# Mutating a nanobody against a PqqD family protein

Target, a PqqD family protein from Pseudomonadota (possibly one domain of it): MQYRPNEPDVVSEILDGEAVVIHLQSGTYYSLRDAALDVWQGLAAGWTADDIAACLADDAGVARESVAEPVADFVAQLVAEELVVPYATAGRDAARPFAPRGVFAAPQLQKFTDMQEMLLIDPIHEVTEAGWPIKNPKAE

Starting nanobody: EVQLVESGGGLVQAGGSLRLFCAASGFTISGYFMAWLRQAPGKRREWVALITDRGYTSYADSVKDRFTISRDNAKNTVSLQMNSLKPEDTAIYFCARLRLLDVQLWGQGTQVTVSS

Predicted complex (target, then binder):
């Protein structure tokens, strides 16, 4: 029932309310925000899906049963994408690993199958007749 | 003041090898994911290789097993070893600093030309 990030094959970077999760073997990557980020951080801290869902429901002032299934479904998606693996643990972090939000929406796993799409510069504004960039519009 | 400078490009025969270097100044690379991108004439910019802050790597399918990205945090550099080069590897190669897989900073690039 407990899961952990599938390190070292799966790595992540968390900043400003977003996690980017990368499966290094496949080159797929994922963007996690809001409840998805909270679940990711909770699993990394050794919390169960049930504990995370209870915490999210309490934060949002909603019934736990309205949160439990969306959270469990999301964790199943993480398992199917091999982003987390089953793991036995002696315990979990006592401190909650994510800040309260006050609202709940079903966590979403935004998947990208090619880092090319994330790293593309918009060519409409910078393409020359020779096809070479004259500047990178994202280099600001 | 904050910049990335690529070097090591040039003309090489197909099947040959070349090593690119990227020097960072005005910041330290140790906390960042770094990448190599490339752009050929008339084509979209494409990613080539990525290296995490802890040294784990990922490669585009087109360069897997031929290219190796590495970092030297002490020298504040990133490099790209390119082996078994093909004419389709001809491009300007850019070193990039990433955050959340978003390019924050990239250099002016270094030209690699692979002749048949």

The site combines target strands, which carry Val11, Glu13, Leu15, Val20, Ile22 and Tyr29, with a helical patch around Met115 and Leu119 and loop residues such as Pro8 and Leu24. The nanobody's CDRs mainly face the strands and loops, while framework residues such as Trp47 cover the helical patch.

All structures and binding effects described here are inferred by computation, not observed in experiments. Numbering is sequential along each chain and follows no antibody scheme. Every mutation is in the binder, and each mutant is compared with the parent sequence, meaning the best design up to that point.

## Along the target's strands

The first mutant combines T52A and R99V. In CDR2, Thr52 rests on target Val11, and in CDR3, Arg99 forms a salt bridge with target Glu13 and lies against Leu15. The pair is expected to hurt binding badly, and no reliable placement on the target emerges. Both side chains shrink and a charge pair becomes impossible, but their effects cannot be separated.

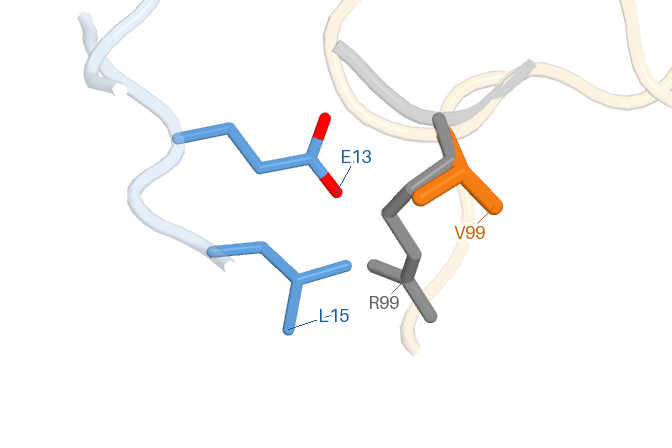
R99V overlaid on the parent's pose near target Glu13 and Leu15, with the old side chain gray, the new one orange and target residues blue. Only one of the repeated predictions is pictured each time, with dashes for its possible hydrogen bonds; the text follows the consensus of the predictions, so the two can differ.

L100V shortens a CDR3 leucine that touches target Glu13, Leu15 and Val20 and hydrogen bonds to Glu13 through its backbone. Predicted affinity falls sharply, leaving the binding mode uncertain. Valine is still nonpolar, but it branches closer to the backbone and may not reach the same surface.

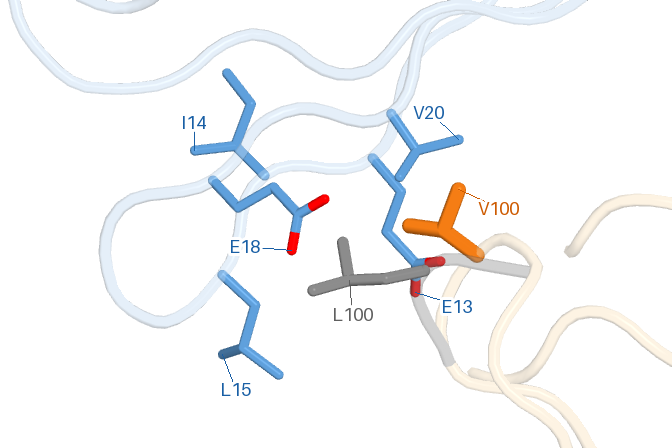
L100V overlaid on the parent's pose, with target Glu13, Leu15 and Val20.

L101V makes the same change next door, where Leu101 sits among target Val20, Ile22, Tyr29 and Met115. This mutant is expected to be a weaker binder, and its position on the target is unresolved. Leucine spans the strands and the helical patch, so a shorter side chain probably leaves a gap between them.

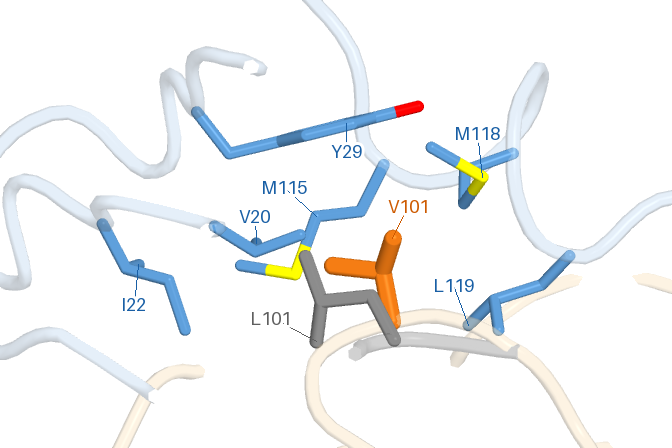
L101V overlaid on the parent's pose, among target Val20, Ile22, Tyr29 and Met115.

## CDR2 and the CDR3 contacts

S58W replaces a small CDR2 serine that touches target Leu24. Predicted affinity rises substantially. Trp58 keeps that contact and extends to target Gly27 and Met115. The binder also shifts: its Trp47 gains a hydrogen bond to the backbone of target Met115, while its Arg45 loses a backbone hydrogen bond to target Gln116. The broad indole ring likely buries nonpolar surface that serine leaves open, and glycine, having no side chain, lets a ring come close. This mutant becomes the parent sequence.

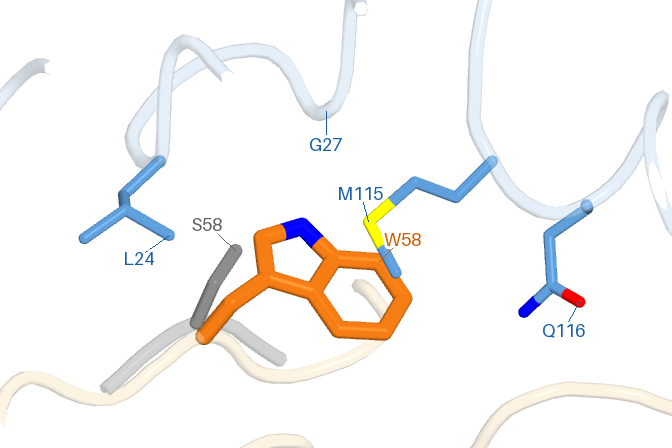
S58W with target Leu24, Gly27, Met115 and Gln116.

L50W and L100N come together. Leu50 in CDR2 only grazes target Met115, whereas Leu100 lies on target Glu13, Leu15 and Val20. The result is expected to be a much weaker binder, with no dependable pose. Asparagine puts a polar amide against nonpolar side chains, and tryptophan might crowd position 50. Either could be responsible.

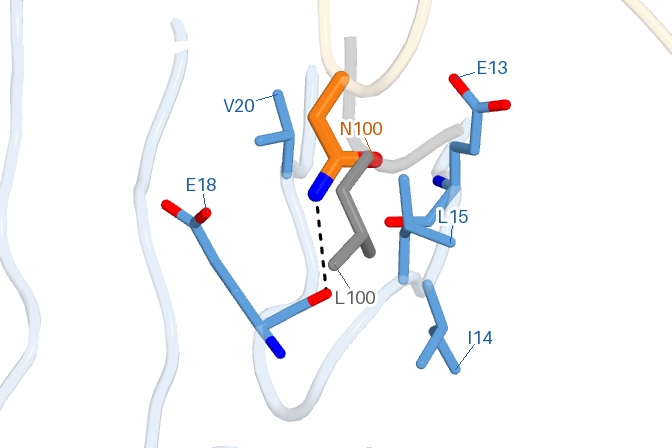
L100N near target Glu13, Leu15 and Val20.

L100I swaps Leu100, with its backbone hydrogen bond to target Glu13 and its contacts with Leu15 and Val20, for an isomer. Predicted affinity drops steeply, and the complex cannot be modelled with confidence. Size and hydrophobicity hardly change, which points to shape. Like valine, isoleucine branches at the beta carbon, and this may spoil the side-chain fit or the backbone geometry.

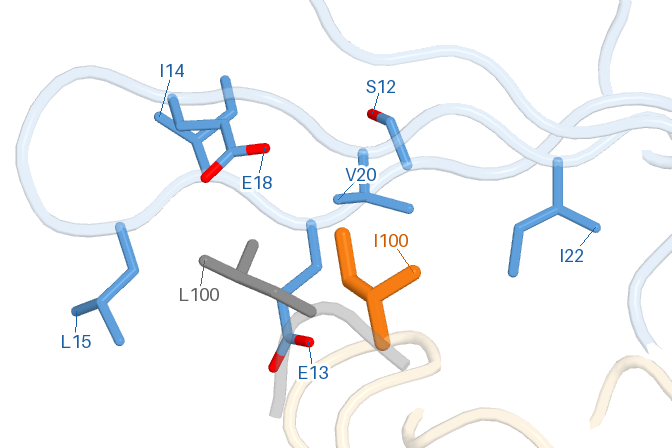
L100I overlaid on the parent's pose, near target Glu13, Leu15, Val20 and Ile22.

The next mutant carries Y56S and R99Y. Tyr56 in CDR2 covers target Pro8 and Val11, and Arg99 pairs with target Glu13. Together the mutations are expected to hurt greatly, and no clear binding mode remains. One removes a ring from a nonpolar patch and the other removes a positive charge, so the cost cannot be assigned to just one.

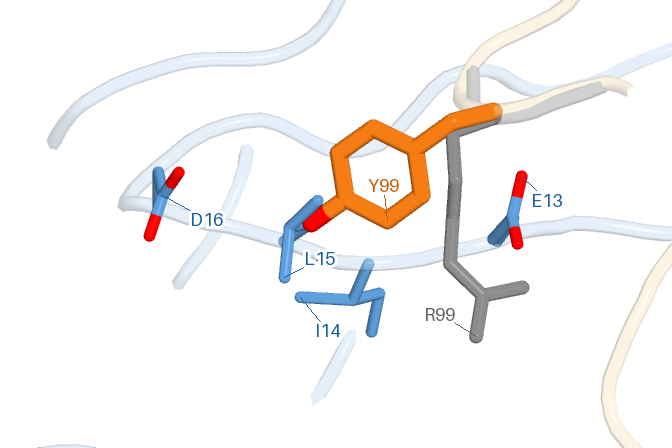
R99Y overlaid on the parent's pose, beside target Glu13, Leu15 and Asp16.

L101Q changes the leucine that now contacts target Val20, Ile22, Tyr29, Met115 and Met118. Predicted affinity falls a long way, and the placement becomes unreliable. Glutamine is long enough, but burying its amide among these residues probably costs hydrogen bonds to water. With the valine result, this suggests that position 101 needs both reach and nonpolar character.

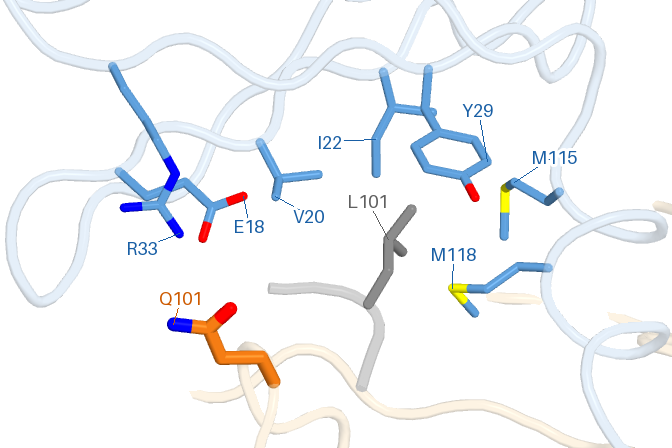
L101Q overlaid on the parent's pose, among target Val20, Ile22, Tyr29, Met115 and Met118.

L100E puts an acid where leucine meets target Glu13, Leu15 and Val20. The mutant is expected to bind far more weakly and has no trustworthy pose. A carboxylate suits neither the nonpolar surface nor the nearby target acids Glu13 and Glu18. Since nonpolar replacements also fare poorly, charge likely adds to the loss of leucine's particular fit.

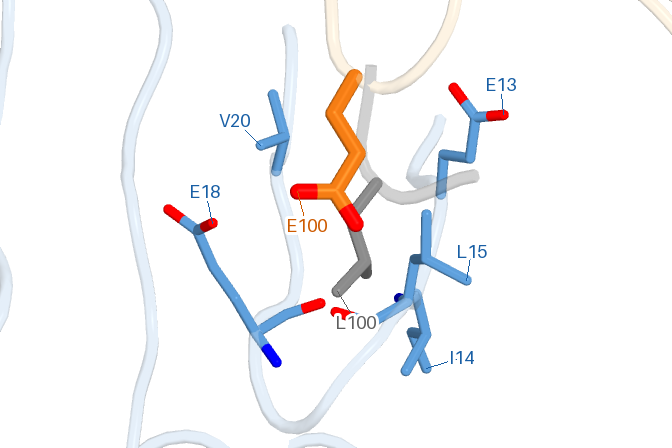
L100E near target Glu13, Leu15, Glu18 and Val20.

Y56K exchanges the ring over target Pro8 and Val11 for a flexible, charged chain. This is expected to hurt considerably, and the binder's position is left in doubt. Aromatic faces stack well on proline, and lysine probably cannot replace that contact, even with target Glu7 and Asp9 nearby.

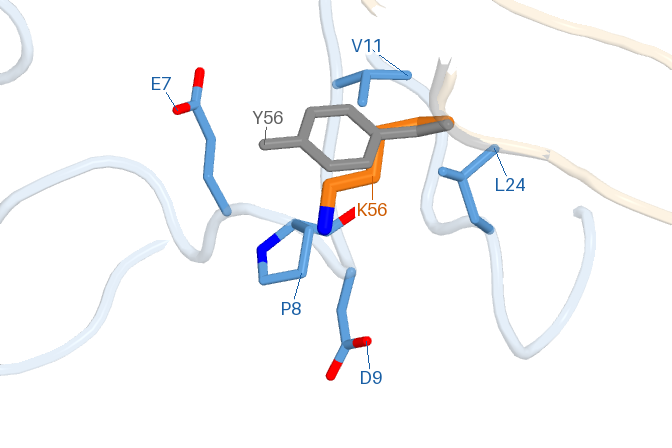
Y56K overlaid on the parent's pose, near target Glu7, Pro8, Asp9 and Val11.

## The rim of CDR3 and the inner CDR2 positions

D102K reverses the charge of a CDR3 aspartate that has no lasting contact with the target. Predicted affinity rises. The pose adjusts, and Lys102 just brushes target Met118 and Asp122. Such light contacts do not explain the gain, though a positive charge may suit this acidic target better than a negative one. D102K joins S58W in the parent sequence.

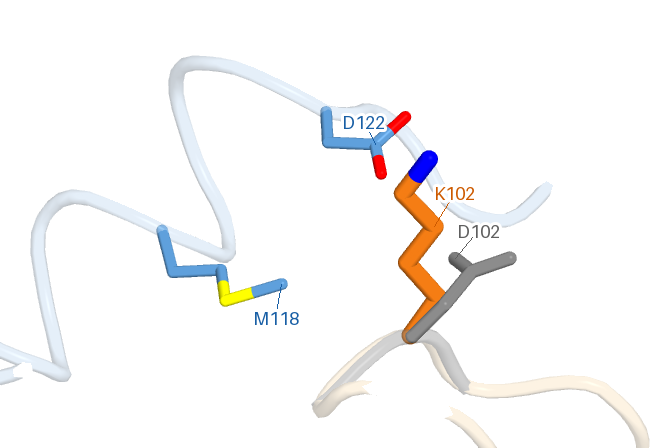
D102K with target Met118 and Asp122.

T52N alters the threonine resting on target Val11. The mutant is expected to be a far weaker binder, and no convincing complex results. Threonine is compact and branched, with a methyl group that can meet valine. Asparagine offers neither that shape nor that nonpolar contact, which may account for the loss.

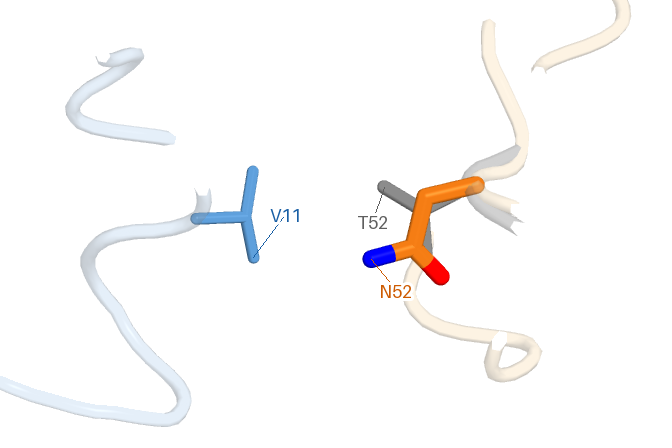
T52N overlaid on the parent's pose, beside target Val11.

L50E is paired with R97S. Leu50 is only lightly in touch with target Met115, and Arg97 in CDR3 makes no stable target contact. Predicted affinity falls heavily, with the binding mode undetermined. The old contacts explain little here. Glutamate may be costly to bury near target Ile22 and Met115, or Arg97 may help shape its loop.

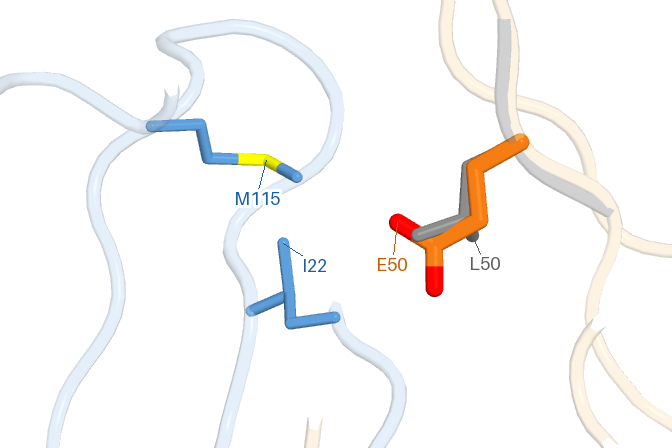
L50E overlaid on the parent's pose, near target Ile22 and Met115.

## Around target Glu13 and Ile22

R99Y now appears alone, replacing the arginine that bridges to target Glu13 and touches Leu15. It is expected to hurt. In a shifted pose, Tyr99 keeps the contact with target Leu15 and forms a hydrogen bond to Asp16, but the salt bridge is gone. The neutral hydrogen bond seems not to repay the lost charge pair.

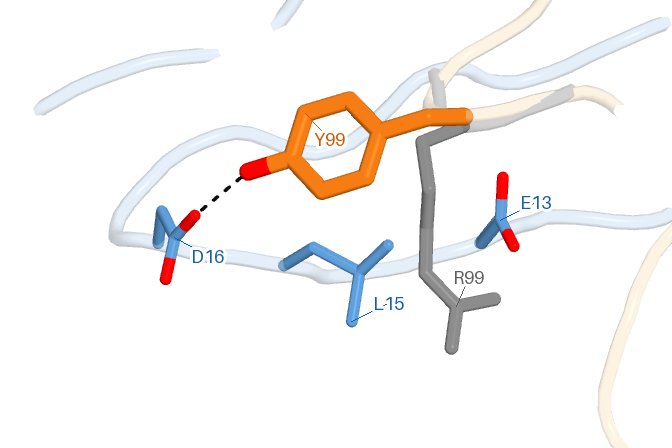
R99Y with target Glu13, Leu15 and Asp16.

F33K changes a CDR1 phenylalanine that lies against target Glu13. Predicted affinity falls markedly, and the binder finds no well-defined position. Lysine beside glutamate might look attractive, but target Val11 and Ile22 are also close. The position probably needs a broad nonpolar face more than a charge.

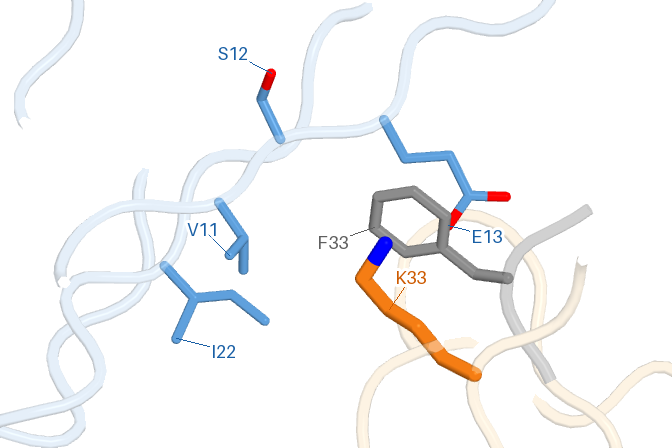
F33K near target Val11, Ser12, Glu13 and Ile22.

F33W and L50F enlarge the phenylalanine on target Glu13 and the leucine that skims target Met115. The combination is expected to help. As the pose shifts, Trp33 spreads over target Val11, Ser12, Glu13 and Ile22, while Phe50 contacts target Ile22, Leu24 and Met115. The rings likely fill spare room around Ile22, although neither mutation is tested alone. Both enter the parent sequence.

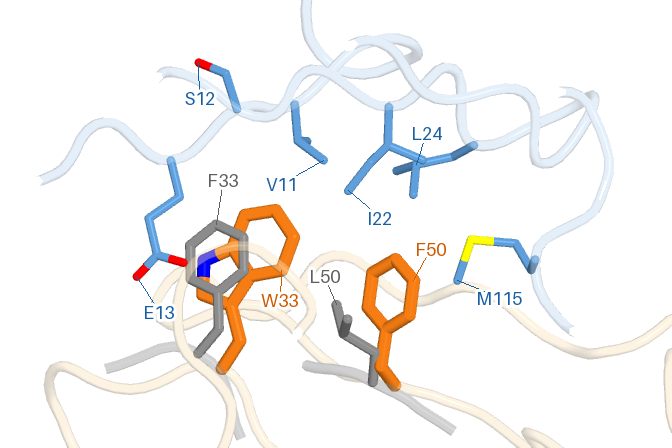
F33W and L50F with target Val11, Ser12, Glu13, Ile22, Leu24 and Met115.

R99F is combined with V103R. Arg99 holds its salt bridge to target Glu13 and its contact with Leu15, while Val103 in CDR3 has no persistent partner on the target. This mutant is expected to be a much weaker binder. Phe99 lies on target Ile14 and Leu15, and Arg103 finds no steady partner either. The binder moves, and its Lys102 gains a salt bridge to target Glu18, but its Trp58 leaves target Leu24 and Gly27 and its Leu101 leaves target Val20. Losing the Glu13 anchor may let the interface slip, though V103R could also contribute.

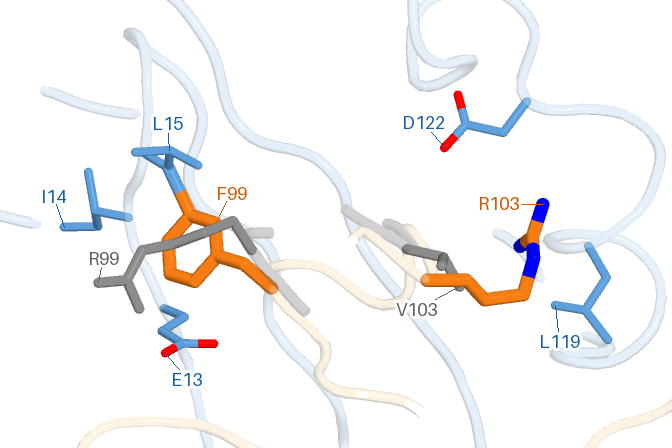
R99F and V103R with target Glu13, Ile14, Leu15, Leu119 and Asp122.

## The whole interface

The best design carries F33W, L50F, S58W and D102K. It is expected to be a much stronger binder than the starting nanobody, and its interface is modelled with confidence.

Final nanobody: EVQLVESGGGLVQAGGSLRLFCAASGFTISGYWMAWLRQAPGKRREWVAFITDRGYTWYADSVKDRFTISRDNAKNTVSLQMNSLKPEDTAIYFCARLRLLKVQLWGQGTQVTVSS

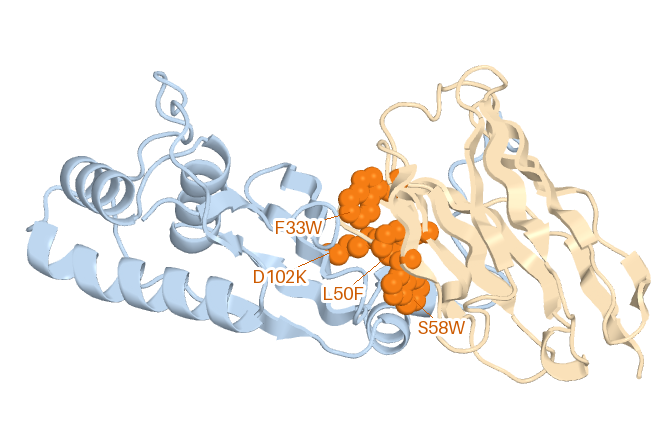
The final complex, with the target pale blue, the binder pale orange and the side chains that differ from the start as orange spheres.

The predictions favor a binder that covers the nonpolar surface running from the target's strands to Met115. Tryptophan at binder position 58, over target Leu24, Gly27 and Met115, gives the largest predicted gain. Trp33 and Phe50 are favored as a pair around target Ile22. In CDR3, the preference is for leucine at both 100 and 101, the first along target Glu13, Leu15 and Val20 and the second among target Val20, Ile22, Tyr29 and Met115. In CDR2, it is for compact Thr52 on target Val11 and aromatic Tyr56 over target Pro8.

Positive charge is favored at particular places: Arg99 opposite target Glu13, and lysine over aspartate at the peripheral position 102. The final model also shows binder Arg54 paired with target Glu7 and framework Trp47 on target Met115, Gln116 and Leu119, though neither position is varied.

The predictions argue against beta-branched or polar replacements for the two CDR3 leucines, lysine in place of the rings at 33 and 56, asparagine at 52, and giving up the salt bridge at 99.